# Redesigning a nanobody against a DUF306 protein

The starting design is a 125-residue nanobody that sits against a loop and neighbouring strands of its target, a DUF306 domain-containing protein from Ascidiaceihabitans. All structures and binding effects here are computed, and none are measured.

Target sequence (possibly a single domain): MKYLAFVLAFYATACTSDDVSQYDSTADTVWTLVTLDGTPFPAKATLTFPTSGQLAGRAPCNAYRAEQTAPYPAFAAGPILSTKAACPNLPLEQRYLKALGEVTHADITKTTLILTSTNGRTLQFKPDD

Starting binder: DVQLVESGGGLVNPGGSLRLSCAASGRTFGIYFMGWFRQAPGKEREFVVAISRDGITYDAVSLEGRFTISRDNAKNTVYLQINSLRPEDTAVYYCASSEKGIVFLLARPEYWDYWGQGTLVTVSS

A model of the two together, with the target as the first chain:
């Protein structure tokens, strides 16, 4: 039974994540933030899914990254880590990254990415040119 | 082997500041990251901040920039400056080191190779 139990353990642990990265129409789409909670966002923020289970981007001041392993259409950023540059848009960066840490649902198409939470958070992105 | 010794914990008032130290000894030339975690009562160990061999820092965004890591290369020591302390910052603070250069894994305690004993920070309420 040891070979059979070993094989079953490997099959159980080999399940791949079906996260939002698998629904990104190109592997290299750079998503640019358009609105935060329905209001145009007055600085540049980008979001990418460089590989399964990961997200990364540029906030207004800093590069950032996190794990994201929730199965689509769920969305859950793990702890968000950023570099520590100061710039005038730091308050906007903090608002964006806080909202990104709160969203729980993703809706991705060829031309839009919408992240939402049950408490009314909404992030709307479009592909960067 | 790497040994890490934290110091500087204590009781502080809300809004105050505290500086923690972590002295590294042993086979320190293999260290790529040094960093700080914390563990509040009843909670999981949480990533705070890290510094790479090249001096690049990575902050947990949820902590709102109140935690600053720095390094004294001559003393193999890293510091954690904690500002604007809040009661929810009460925790045991751990220094850690990693020989790996994988930024996506910094928030996972299991990817850190060596740990200090921890130093307690208590913020009065």
């Amino acid at each position: 039974m040891k070979y059979l139990a070993f094989v079953l353990a490997f099959y159980a642990t080999a399940c791949t994540s079906d996260d939002v990265s698998q629904y990104d129409s190109t592997a290299d789409t750079v998503w640019t933030l358009v609105t935060l909670d329905g209001t145009p966002f007055p600085a540049k923020a980008t979001l990418t899914f460089p590989t399964s289970g990961q997200l990364a981007g540029r906030a207004p001041c800093n590069a950032y990254r996190a794990e994201q392993t929730a199965p689509y259409p769920a969305f859950a950023a793990g702890p968000i880590l950023s570099t520590k540059a100061a710039c005038p848009n730091l308050p906007l960066e903090q608002r964006y990254l806080k909202a990104l840490g709160e969203v729980t649902h993703a809706d991705i198409t060829k031309t839009t990415l919408i992240l939402t939470s049950t408490n009314g958070r909404t992030l709307q992105f479009k592909p960067d040119d | 082997d790497v040994q890490l010794v934290e110091s500087g914990g204590g009781l502080v008032n809300p809004g105050g500041s505290l500086r923690l130290s972590c002295a590294a000894s042993g086979r320190t030339f293999g260290i790529y990251f040094m960093g700080w975690f914390r563990q509040a009562p009843g909670k999981e160990r949480e990533f705070v901040v890290a510094i790479s061999r090249d001096g690049i820092t990575y902050d947990a965004v949820s902590l709102e920039g109140r935690f600053t890591i720095s390094r004294d290369n001559a003393k193999n020591t890293v510091y954690l400056q904690i500002n604007s302390l809040r009661p929810e910052d009460t925790a045991v603070y751990y220094c850690a080191s990693s020989e790996k250069g994988i930024v996506f894994l910094l928030a996972r305690p299991e990817y850190w190779d060596y740990w200090g004993q921890g130093t307690l920070v208590t913020v009065s309420s």

Numbering runs sequentially along each chain, with no antibody scheme. The binder's Asp59 and Val61 form backbone hydrogen bonds with target loop residues Ser82 and Ile80, and Asp59 also makes a salt bridge with target Lys84. From the binder's CDR3 loop, Val103 and Phe104 rest on target Arg65, while Arg108 pairs with target Glu67.

Each design is compared with the working design, the best so far.

## Val103Ala

Would you expect Val103Ala to help this binder engage the target?

Result: No, predicted engagement is about the same. Alanine touches target Arg65 as valine does, so valine's extra methyl groups seem dispensable. The working design keeps Val103.

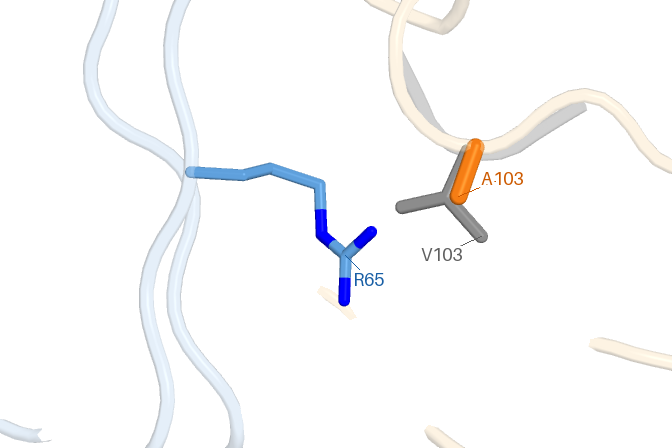
Val103Ala beside target Arg65, with the old side chain gray, the new one orange and target residues blue. Dashes in these pictures mark polar contacts in a single prediction; the text goes by what most predictions agree on, which may be fewer bonds.

## Phe104Ile/Leu105Arg

Does Phe104Ile/Leu105Arg give better affinity than the working design has?

Result: No, predicted affinity is poorer. Like phenylalanine, Ile104 touches target Gln54 and Arg65, but it trades target Ala56 for Ala66. Neither residue at binder position 105 makes steady contact, and binder Leu106 leaves target Leu81. Either replacement could be responsible, and both are dropped.

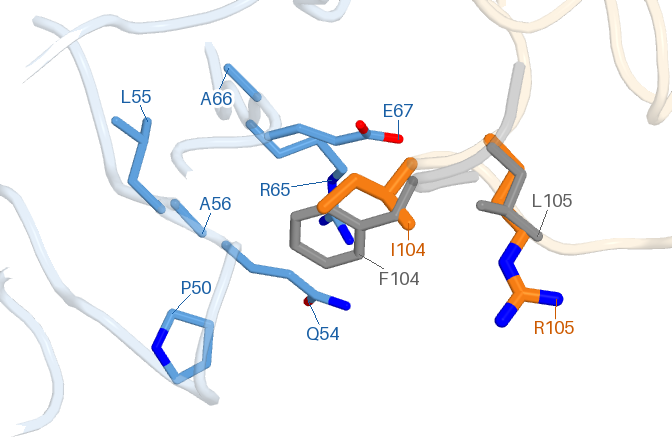
Phe104Ile/Leu105Arg with target Gln54, Ala56, Arg65 and Ala66.

## Tyr58His

What is the verdict on Tyr58His?

Result: Very unfavourable, with far weaker predicted binding. In CDR2, tyrosine lies against target Thr83. Histidine's smaller, more polar ring may support this region poorly, but the design has no reliable pose to check. Tyr58 stays.

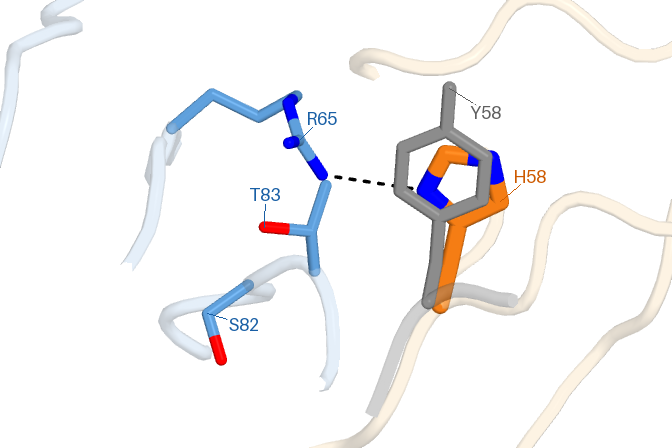
Tyr58His with target Arg65, Ser82 and Thr83.

## Thr57Ser/Leu106Phe

What is the expected effect of Thr57Ser/Leu106Phe on binding?

Result: It is expected to diminish binding. Ser57 in CDR2 only grazes target Ser82, Thr83 and Lys84, as threonine does, and Phe106 keeps leucine's contact with target Leu81. The contacts do not explain the decline, and neither replacement is kept.

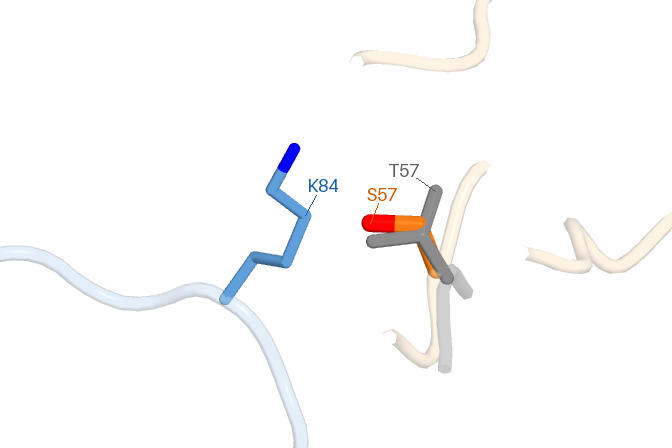
Thr57Ser near target Lys84.

## Tyr58Asn/Asp59Ala

Would you expect Tyr58Asn/Asp59Ala to help engagement?

Result: No, it should hinder engagement severely. The pair removes both the ring resting on target Thr83 and the charge that pairs with target Lys84. Either loss could matter, but the binder cannot be placed with confidence. Both are discarded.

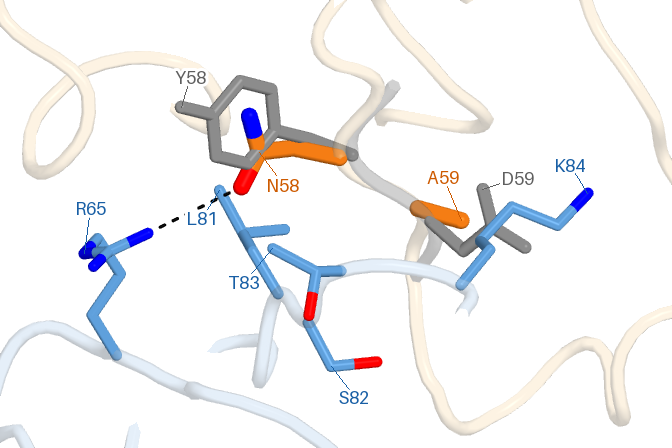
Tyr58Asn/Asp59Ala with target Ser82, Thr83 and Lys84.

## Phe104Gln/Ala107Val

Does Phe104Gln/Ala107Val improve affinity?

Result: No, computed affinity is poorer. Polar Gln104 keeps target Arg65 but loses Gln54 and Ala56. The bulkier Val107 touches target Leu81 instead of Pro79, and binder Arg108 stops packing against target Glu67. CDR3 may fit less snugly, and the pair is dropped.

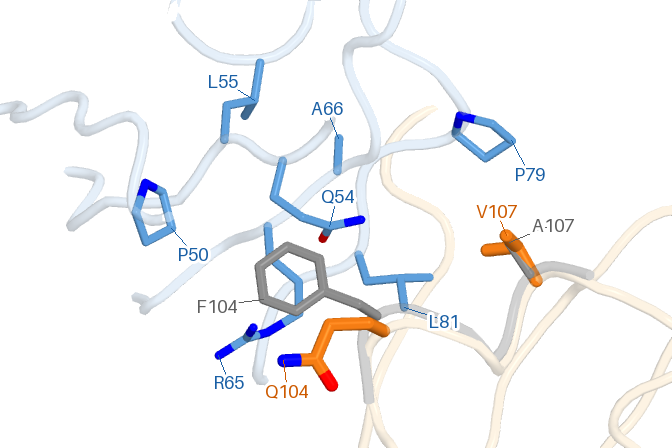
Phe104Gln/Ala107Val with target Gln54, Arg65, Pro79 and Leu81.

## Tyr58Asn/Arg108Leu

What is the verdict on Tyr58Asn/Arg108Leu?

Result: Very unfavourable, as modelled binding is far weaker. The tyrosine on target Thr83 again gives way to a small polar residue, and leucine cannot form arginine's salt bridge with target Glu67. No dependable pose emerges, and the two effects cannot be separated. Neither replacement is kept.

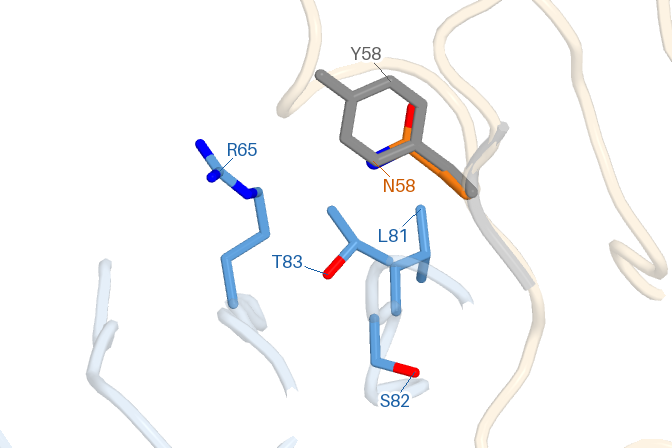
Tyr58Asn, laid onto the earlier design's pose, with target Arg65, Ser82 and Thr83.

## Arg108Lys

How is Arg108Lys expected to affect binding?

Result: It is expected to diminish binding. Lysine retains both the packing and the salt bridge with target Glu67, so the contacts offer no explanation. Arginine's broad, flat guanidinium group may pair better with the carboxylate. Arg108 stays.

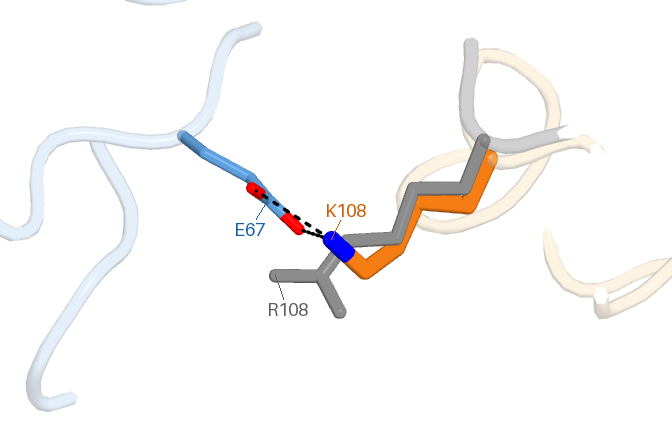
Arg108Lys beside target Glu67.

## Leu105Phe

Would you expect Leu105Phe to help engagement?

Result: Yes, it should help. Leucine at this CDR3 position makes no steady contact, whereas phenylalanine just brushes target Glu67. So light a touch explains little, and the ring may also steady the binder's loop. Phe105 enters the working design.

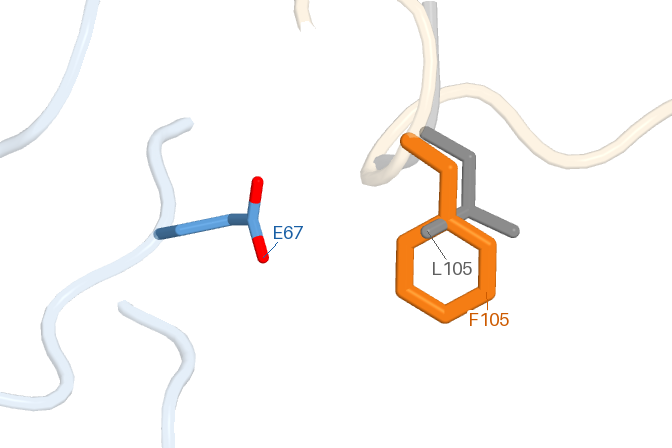
Leu105Phe near target Glu67.

## Tyr58Leu/Asp59Glu

Does Tyr58Leu/Asp59Glu give better affinity than the working design has?

Result: Yes, predicted affinity is better. Tyr58 rests on target Arg65 in the working design, while Leu58 only grazes target Arg65, Ser82 and Thr83. Glu59 preserves the backbone bond to target Ser82 and the packing and salt bridge with Lys84. Binder Phe104 loses a contact it had gained with target Ala66.

The contacts do not account for the gain. Since the histidine and asparagine designs fare badly, position 58 may need hydrophobic bulk more than a ring. Both replacements are carried forward.

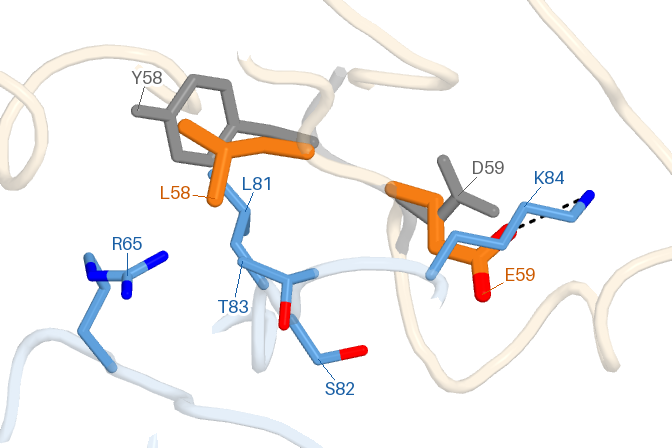
Tyr58Leu/Asp59Glu with target Arg65, Ser82, Thr83 and Lys84.

## Glu59Ile

What is the verdict on Glu59Ile?

Result: Unfavourable, with weaker predicted binding. Isoleucine keeps the backbone bond to target Ser82 and still touches Lys84, but the salt bridge is gone, which suggests that the charge matters. Binder Gly65 also loses a backbone hydrogen bond to target Lys84, and binder Leu106 leaves target Leu81. Glu59 stays.

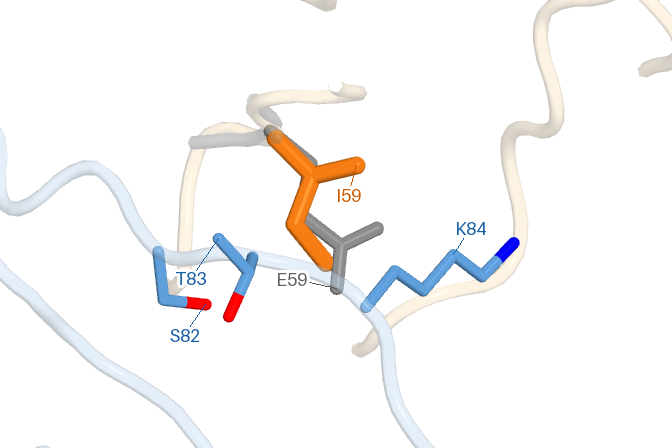
Glu59Ile with target Ser82, Thr83 and Lys84.

## Thr57Gly

What effect on binding is expected from Thr57Gly?

Result: Essentially none is expected. Glycine skims target Ser82, Thr83 and Lys84 as threonine does, while binder Leu58 settles onto target Thr83. Threonine's side chain appears to contribute little, but the working design is unchanged.

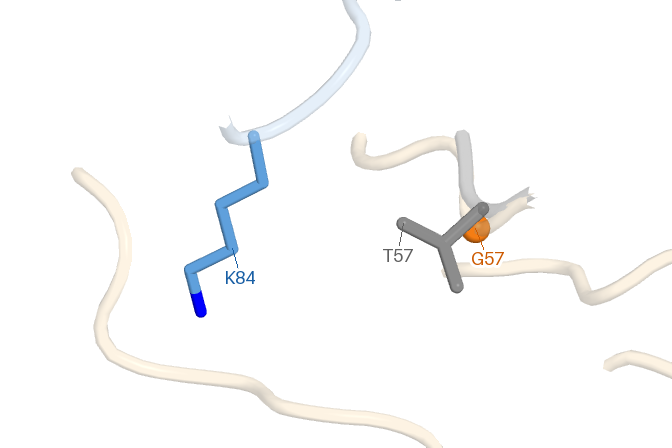
Thr57Gly near target Lys84.

## Glu59Asp/Phe104Ile

Would you expect Glu59Asp/Phe104Ile to help engagement?

Result: No, it should hinder engagement. Asp59 makes the same contacts as glutamate. Ile104 keeps target Gln54 and Arg65 and adds Ala66 and Glu67, so touching more residues does not ensure a better prediction. The cause is unclear, and both replacements are dropped.

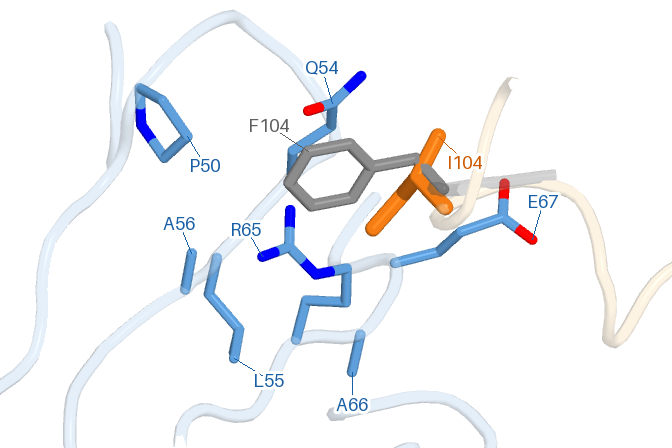
Phe104Ile with target Gln54, Arg65, Ala66 and Glu67.

## Thr57Glu/Phe104Pro

Does Thr57Glu/Phe104Pro improve affinity?

Result: Yes, modelled affinity is better. Where threonine barely reaches, Glu57 packs against target Lys84, bringing an opposite charge nearby without forming a salt bridge. Pro104 keeps target Gln54 and Arg65 and adds Ala66 and Glu67. Binder Val103 gains target Leu81, and binder Phe105 now rests on target Glu67. Meanwhile, binder Gly65 loses its bond to target Lys84, and binder Leu106 leaves target Leu81.

Isoleucine at position 104 reaches the same target residues in a poorer design, so any benefit from proline may come from stiffening CDR3. Neither replacement is tested alone, and both are carried forward.

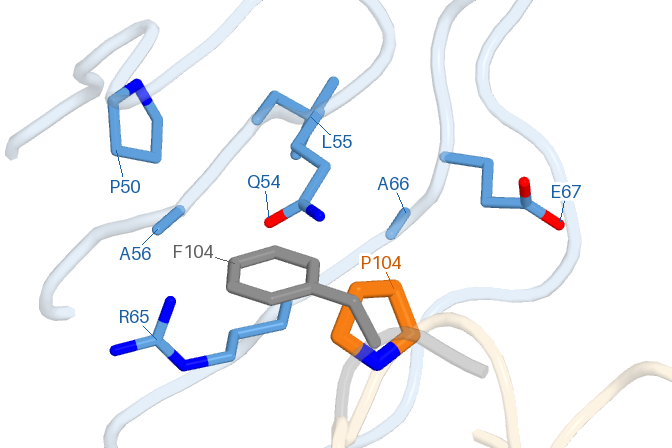
Phe104Pro with target Gln54, Arg65, Ala66 and Glu67.

## Phe105Leu/Ala107Glu

What is the verdict on Phe105Leu/Ala107Glu?

Result: Very unfavourable, with far weaker predicted binding. Leu105 gives up the contact with target Glu67. Glu107 trades target Pro79 for Leu81 and forms a salt bridge with target Arg65, but it also lies near the like charge of target Glu67. Binder Val103 loses target Leu81, and binder Pro104 loses target Gln54 and Arg65. Repulsion and lost packing probably outweigh the new salt bridge. Both replacements are discarded.

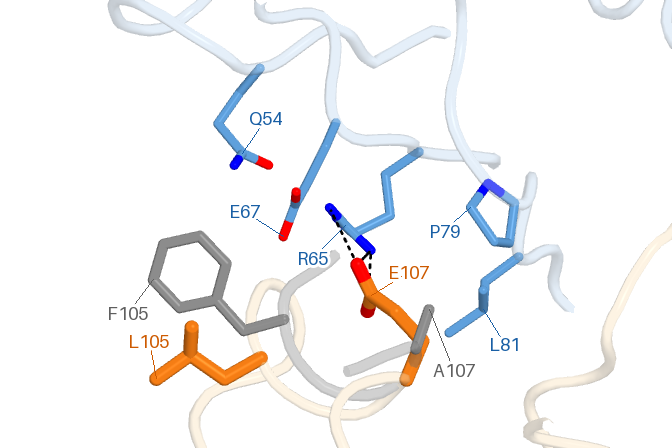
Phe105Leu/Ala107Glu with target Arg65, Glu67, Pro79 and Leu81.

## The final design

The best design carries Thr57Glu/Tyr58Leu/Asp59Glu/Phe104Pro/Leu105Phe. It is predicted to bind far better than the starting design, with a confidently modelled interface.

Final binder: DVQLVESGGGLVNPGGSLRLSCAASGRTFGIYFMGWFRQAPGKEREFVVAISRDGIELEAVSLEGRFTISRDNAKNTVYLQINSLRPEDTAVYYCASSEKGIVPFLARPEYWDYWGQGTLVTVSS

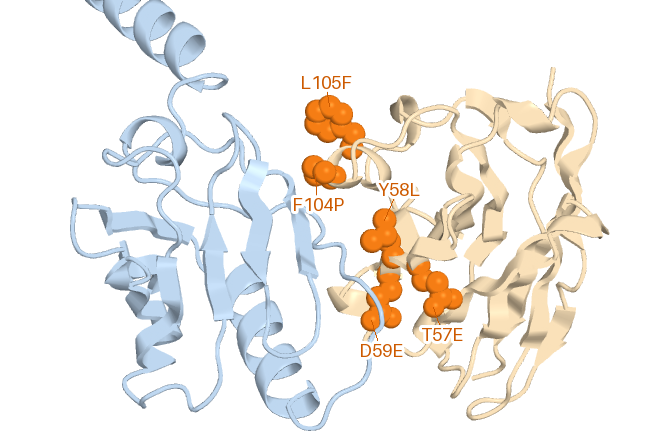
The final complex, with the target pale blue, the binder pale orange and side chains that differ from the start as orange spheres.

## What this target wants

Along the target's loop, the predictions favour an acid at binder position 59 to pair with target Lys84. The best combination has Glu59 beside Glu57 and a hydrophobic Leu58. The binder's framework contributes too, though it is never varied: Phe47 rests on target Leu81, Val61 on target Ile80 and Leu97, and Phe67 and Thr68 hydrogen-bond to target Lys84.

On the target's strands, the predictions favour arginine at binder position 108 and an aromatic ring at 105, both facing target Glu67. The best design also has Pro104 across target Gln54 to Glu67 at residues 54, 65, 66 and 67, and a small Ala107 against target Pro79.

They disfavour histidine at binder position 58, an uncharged residue at 59 and lysine at 108. On weaker evidence from paired replacements, they also argue against asparagine at 58, isoleucine or glutamine at 104, and larger residues at 107, especially an acid close to target Glu67.